Tuning a minibinder against SsrA-binding protein

The starting design was a helical minibinder of 84 residues, with its second and third helices laid against the target, bacterial SsrA-binding protein.

Target sequence: MSTLNRQARFDYTILETLEAGLVLTGAEVKSIRAGQVSLQDAFVKVRDGEAWLMNCHIAPYSQAADQTYEPTRARKLLLSKKEITSLGHKLATEGLALVPLKIYFTRNRAKVELGLGRGKKKYDKRESIKKRETERETRRKIGKKI

Starting binder: MSAKVRAIIRSLREKYEEIAEDFEENYEGDADVDEFNEQLRRLFRQFDEVVESSGLSEEDREAVQEAYEAVLDEMQELEERYRR

Backbone model:
Amino acid sequence: MSTLNRQARFDYTILETLEAGLVLTGAEVKSIRAGQVSLQDAFVKVRDGEAWLMNCHIAPYSQAADQTYEPTRARKLLLSKKEITSLGHKLATEGLALVPLKIYFTRNRAKVELGLGRGKKKYDKRESIKKRETERETRRKIGKKI
Amino acid sequence: MSAKVRAIIRSLREKYEEIAEDFEENYEGDADVDEFNEQLRRLFRQFDEVVESSGLSEEDREAVQEAYEAVLDEMQELEERYRR
């Protein structure tokens, strides 16, 4: 059974999708198969010619888990060099995000469907957009205090 | 394909179509697109509870996920038609 990132589908307009392999430990595979995974705040970063799944929470498997295990550790994505280069360019120049849409297994290999998306505009019914624009202009002229 | 899962999927489709029809009939601007999105978030949370309590087989859970994905695709298509 796959794990779906529905939050991403509500937060982003998905322009493109592609499949990537996901490099996991044996314990992480077991946790994902048990449904102990969250994609809600996860995203993909491209750096140094590699693609990384960031902020994906995979719970430790069993009480005997390594105490140094980091549930949100960066995880390497398996994509072609051509795909990584193309995605890196789009992320850097087009104001887009790359997010995991679902994680699943094919022939016992972990796969993730990635979505290249644009954040959705949200309209605030109390005219909060006008208020926010006014506050931004005021802060720029006066200087923002922390 | 159990009768239970078919009823769940039918109910999801019916409720989605009601929300979508109401949105299109009453659309005035981007705030309505945002409200449509929020209504669907709530709809999905409601159906998560139904699915979790239903004791579905793996095959039936996959059928429900496919129905969810179809609704999400339709949601995006409709939002893009109205949002500039």

The binder's L40, F44, L72 and M75 gathered around the target's F10, while its D48, E69, D73 and E79 formed salt bridges with target R6, K102, R9 and K120, respectively. Its D30, A31 and D34 met Y123 in a target loop. Every structure and outcome here was computed, with nothing measured in a lab.

1. The first mutation was L to Q at position 72, in helix 3, where leucine touched target R9 and F10. The modelled complex appeared far less stable than the starting one. Glutamine hydrogen-bonded to the backbone of target R6 but lost F10, suggesting that a polar bond could not replace nonpolar contact with the ring.

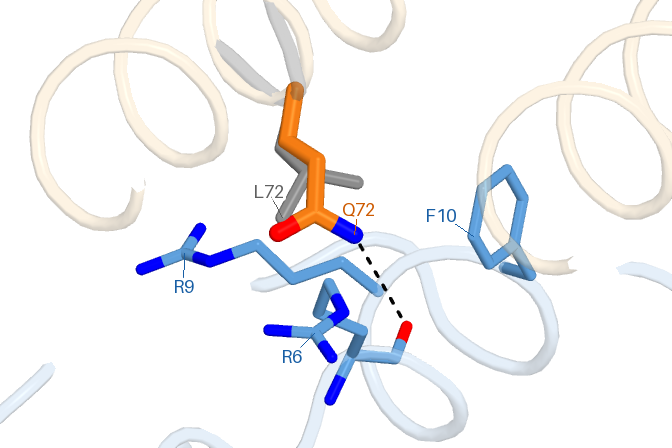
L to Q at position 72 near target R6, R9 and F10, with the old side chain gray, the new one orange and target residues blue. Dashes in these pictures mark polar contacts in a single prediction; some don't hold up in repeat predictions, and the text doesn't count them.

2. F to T at position 44 replaced a helix 2 ring lying against target R6 and F10. The variant was predicted to lose much of its affinity. Threonine still reached both, but the binder shifted and its M75 left target F10. The larger side chain probably helped seat the helices.

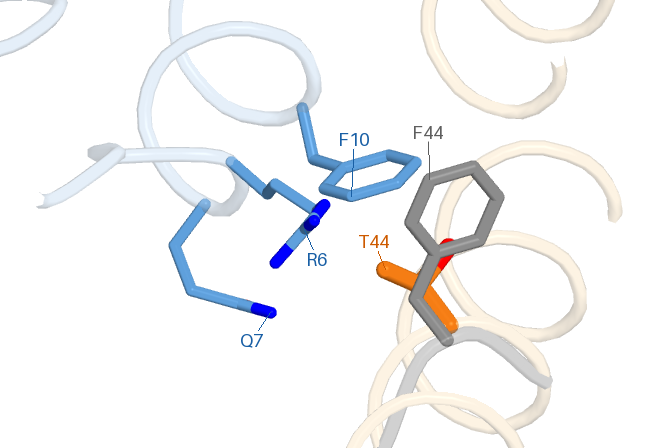
F to T at position 44, with target R6, Q7 and F10.

3. D to N at position 34 came with E to H at position 80. The original residues hydrogen-bonded to the target's Y123 backbone and T13, respectively. Against the starting design, the pair lost heavily on predicted binding. N34 touched target Y123 without the bond, and H80 found no steady partner. Either loss could have mattered.

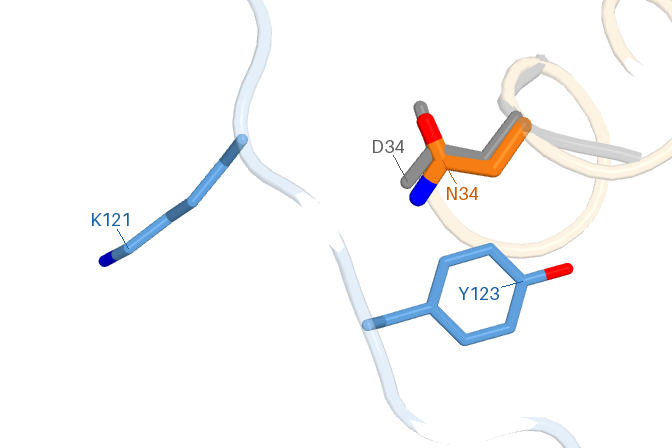
D to N at position 34, with target K121 and Y123.

4. This trial combined D to V at position 48 and Q to L at position 76. The aspartate paired with target R6, while the glutamine touched target T13 and hydrogen-bonded to the I14 backbone. The modelled complex appeared far less stable, with no reliable placement of the binder. Neither nonpolar replacement could make those polar interactions, a plausible cause.

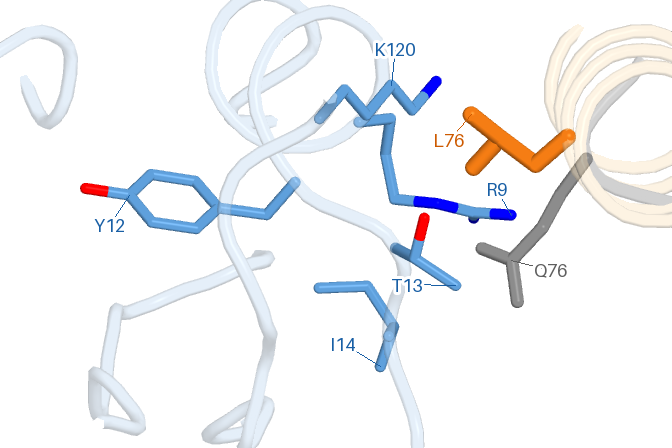
Q to L at position 76, overlaid on the earlier pose near target Y12, T13 and I14.

5. N to H at position 37 changed a helix 2 residue that hydrogen-bonded to the backbone of target F10. The variant was predicted to gain affinity and became the best design so far. Histidine rested against F10, perhaps giving that ring better cover. Elsewhere, binder E58 and E62 reached target M1 and S2, while binder R41 and Q65 lost polar interactions, so the cause may not have been purely local.

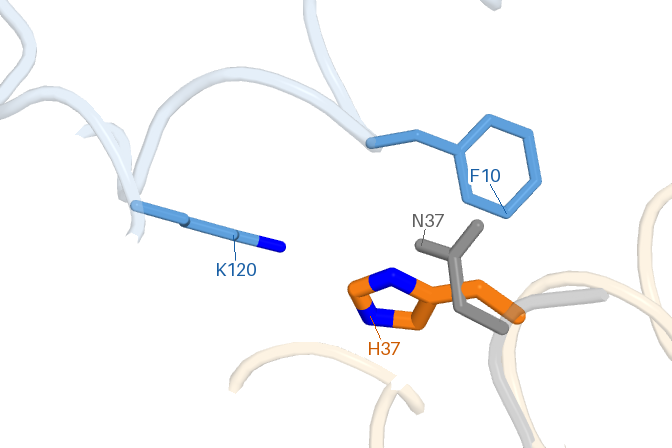
N to H at position 37, with target F10 and K120.

6. With H37 carried forward, next came E to A at position 69 and E to Q at position 80. Binder E69 touched target L4 and paired with K102, and binder E80 touched target T13. The mutations roughly tied on predicted binding and were not kept. Alanine retained L4 and glutamine only grazed T13, so the K102 salt bridge seemed dispensable here.

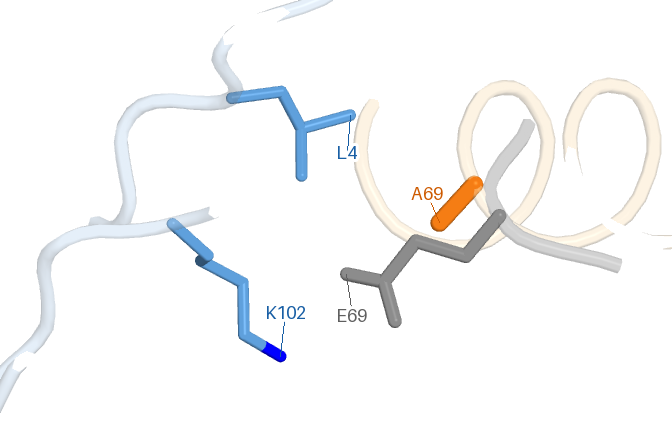
E to A at position 69, with target L4 and K102.

7. E to Q at position 28 altered a loop residue that brushed target R132, while E to W at position 79 replaced the partner of target K120. Carrying both, the modelled complex appeared far less stable than the best design so far. Q28 skimmed target E135, and W79 lay against target T13 and K120. Trading a salt bridge for bulk may have hurt, though neither mutation was tried alone.

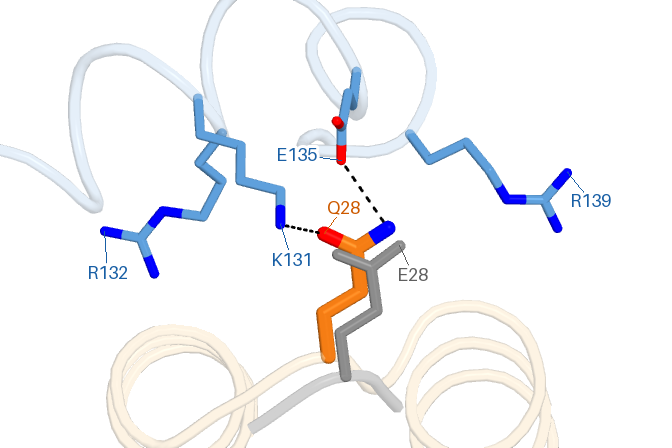
E to Q at position 28, with target K131, R132, E135 and R139.

8. D to E at position 48 was paired with Q to E at position 65. The aspartate formed a salt bridge with target R6, and the glutamine touched target L4. The variant was expected to lose affinity. E48 scarcely reached R6, and E65 only brushed target S2 and L4. The longer acid may have fitted poorly, or a charge may have been unwelcome beside leucine.

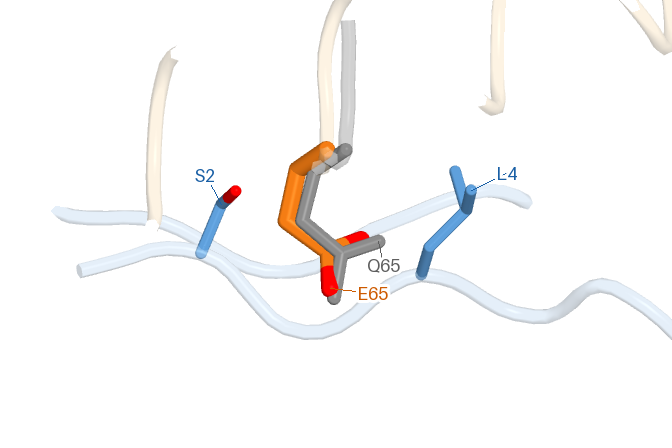
Q to E at position 65, with target S2 and L4.

9. M to R at position 75 changed a helix 3 residue resting on target F10. Against the best design so far, it lost by a wide margin on predicted binding. No dependable pose emerged, but a charged group probably suited the ring less than nonpolar methionine did, especially near the target's own positive charges.

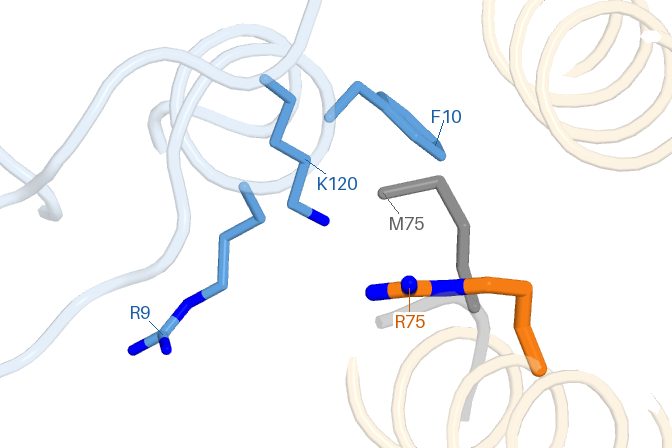
M to R at position 75, with target R9, F10 and K120.

10. E to D at position 69 accompanied L to F at position 72. The glutamate contacted target L4 and K102, and the leucine target R9 and F10. The modelled complex appeared much less stable. D69 kept the salt bridge but lost L4, while F72 touched target R6, R9 and F10. Outlying contacts with target M1, S2 and Y123 disappeared, so the bigger ring may have disturbed the overall fit, although the shorter acid could share the blame.

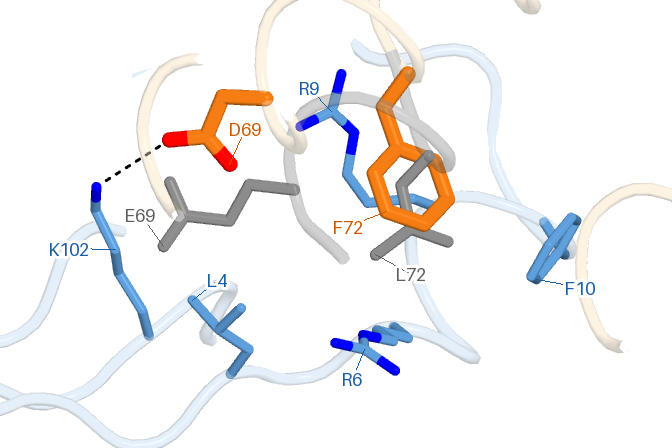
L to F at position 72 and E to D at position 69, with target L4, R6, R9, F10 and K102.

11. E to G at position 28 removed the loop side chain that grazed target R132. The variant was predicted to keep about the same affinity and was set aside. Glycine made only glancing contact with target K131 and E135, consistent with a peripheral position. That pointed toward position 79 as the likelier problem in trial 7.

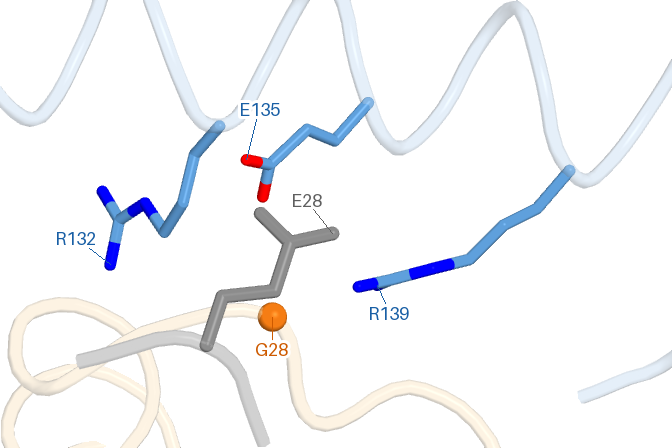
E to G at position 28, with target R132, E135 and R139.

12. L to Q at position 72 returned, now alongside binder H37, with the leucine still touching target R9 and F10. It lost heavily on predicted binding against the best design so far. Glutamine again bonded to the target's R6 backbone and gave up F10, strengthening the case for a nonpolar residue here.

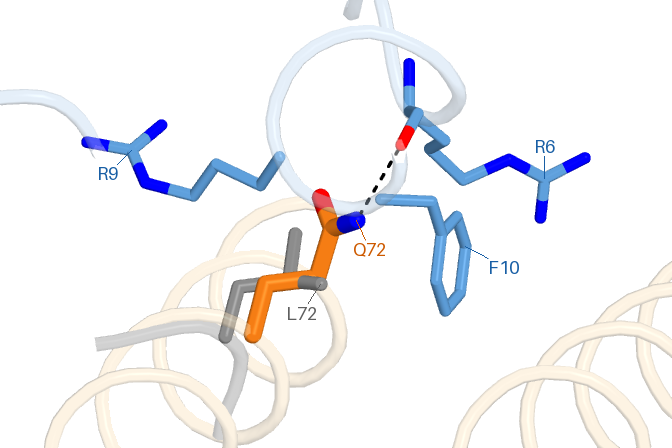
L to Q at position 72, with target R6, R9 and F10.

13. A to G at position 31 came with Q to L at position 65. The alanine touched target Y123 and R132, and the glutamine target L4. The modelled complex appeared more stable, and both mutations were carried forward. G31 hardly reached Y123, while L65 settled against target S2 and L4. Contact between the two leucines was a plausible benefit, but neither mutation's contribution was isolated.

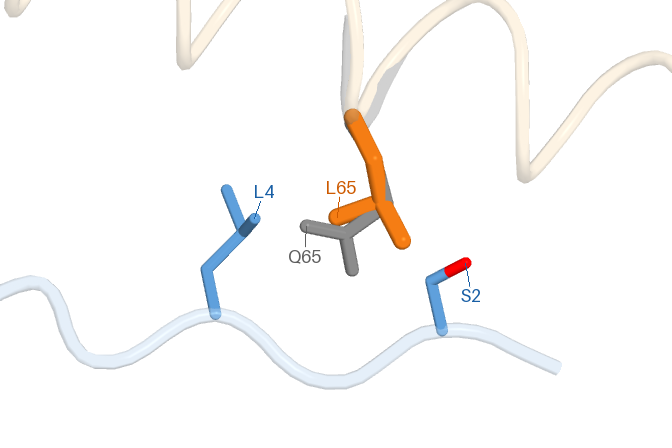
Q to L at position 65, with target S2 and L4.

14. L to V at position 72 was combined with R to Y at position 83. The leucine lay against target R9 and F10, and the arginine against target K120. The variant was predicted to lose a great deal of affinity. Y83 still touched K120, but V72 kept only its packing with R9, and some contacts with target S2 and L4 fell away. Valine may have been too short to reach F10, though tyrosine could also have contributed.

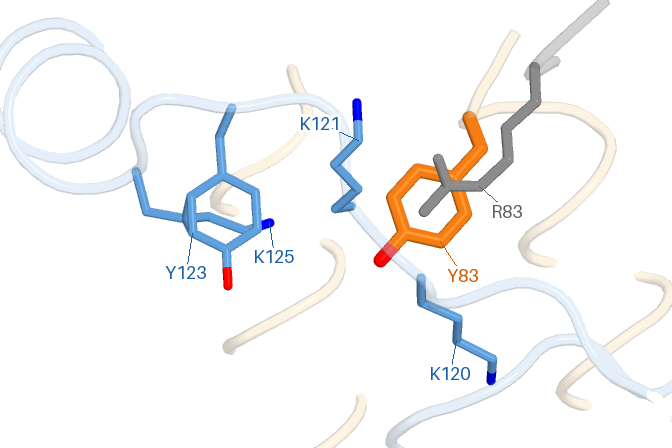
R to Y at position 83, with target K120, K121, Y123 and K125.

15. E to W at position 69 and L to Y at position 72 replaced residues touching target L4 and K102, and target R9 and F10, respectively. The pair fell far behind the best design so far on predicted binding. The pose was too uncertain for contacts to explain why, but two large rings may have crowded this face of helix 3.

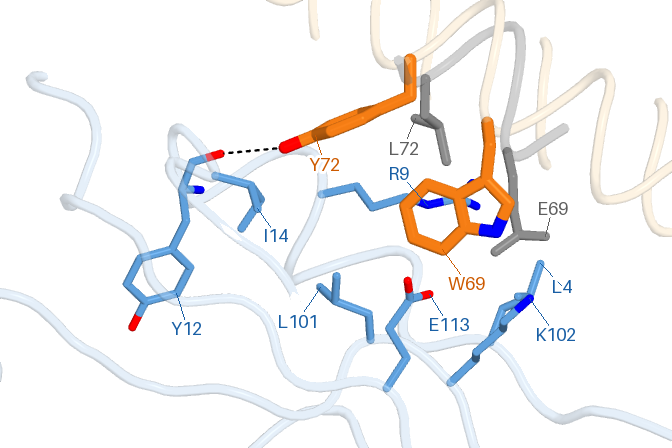
E to W at position 69 and L to Y at position 72, with target L4, R9, K102 and E113.

16. R to K at position 41 changed a helix 2 residue leaning on target F10. The modelled complex appeared about as stable as the best design so far, and arginine stayed. Lysine also touched F10, suggesting that either long, positive side chain could serve.

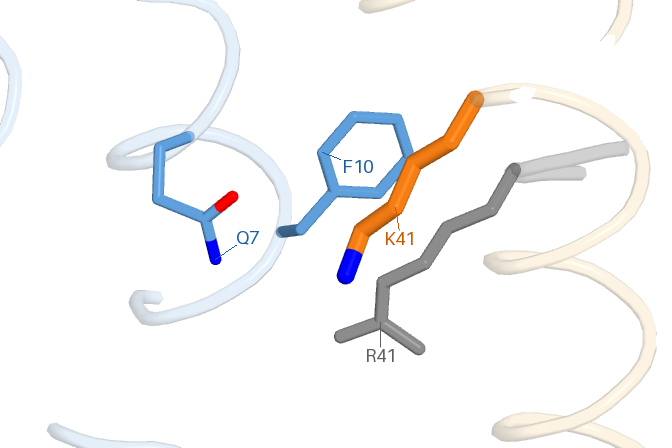
R to K at position 41, with target Q7 and F10.

The best design overall came from trial 13, with predicted binding far better than at the start. It carried A to G at position 31, N to H at position 37 and Q to L at position 65.

Final binder: MSAKVRAIIRSLREKYEEIAEDFEENYEGDGDVDEFHEQLRRLFRQFDEVVESSGLSEEDREAVLEAYEAVLDEMQELEERYRR

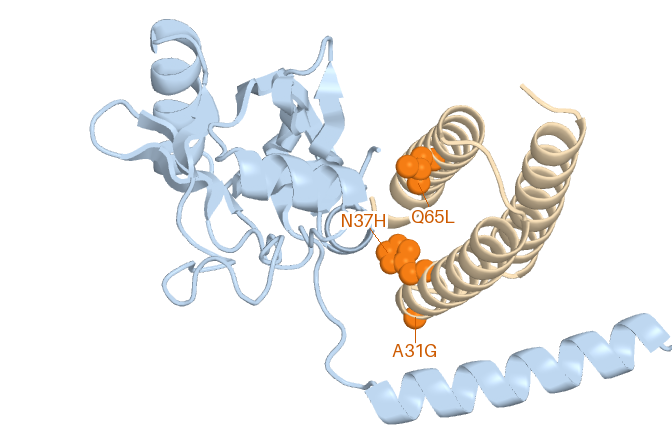
The final complex, with the target pale blue, the binder pale orange and the changed side chains as orange spheres.

The predictions favored a binder that surrounded target F10 with well-fitted rings and nonpolar side chains: histidine at 37, phenylalanine at 44, leucine at 72 and methionine at 75, with arginine or lysine at 41. Less certainly, since the evidence came from paired mutations, they favored leucine at 65 beside target L4 (with glycine at 31), aspartate at 48 for target R6, glutamate at 79 for target K120 and glutamine at 76 for the target's I14 backbone.

The changes to avoid were shrinking position 44, putting a positive charge at 75 and replacing leucine at 72, where every variant, whether polar, smaller or aromatic, fared far worse, alone or in a pair. Glycine at 28 was tolerated, as was alanine at 69 together with glutamine at 80.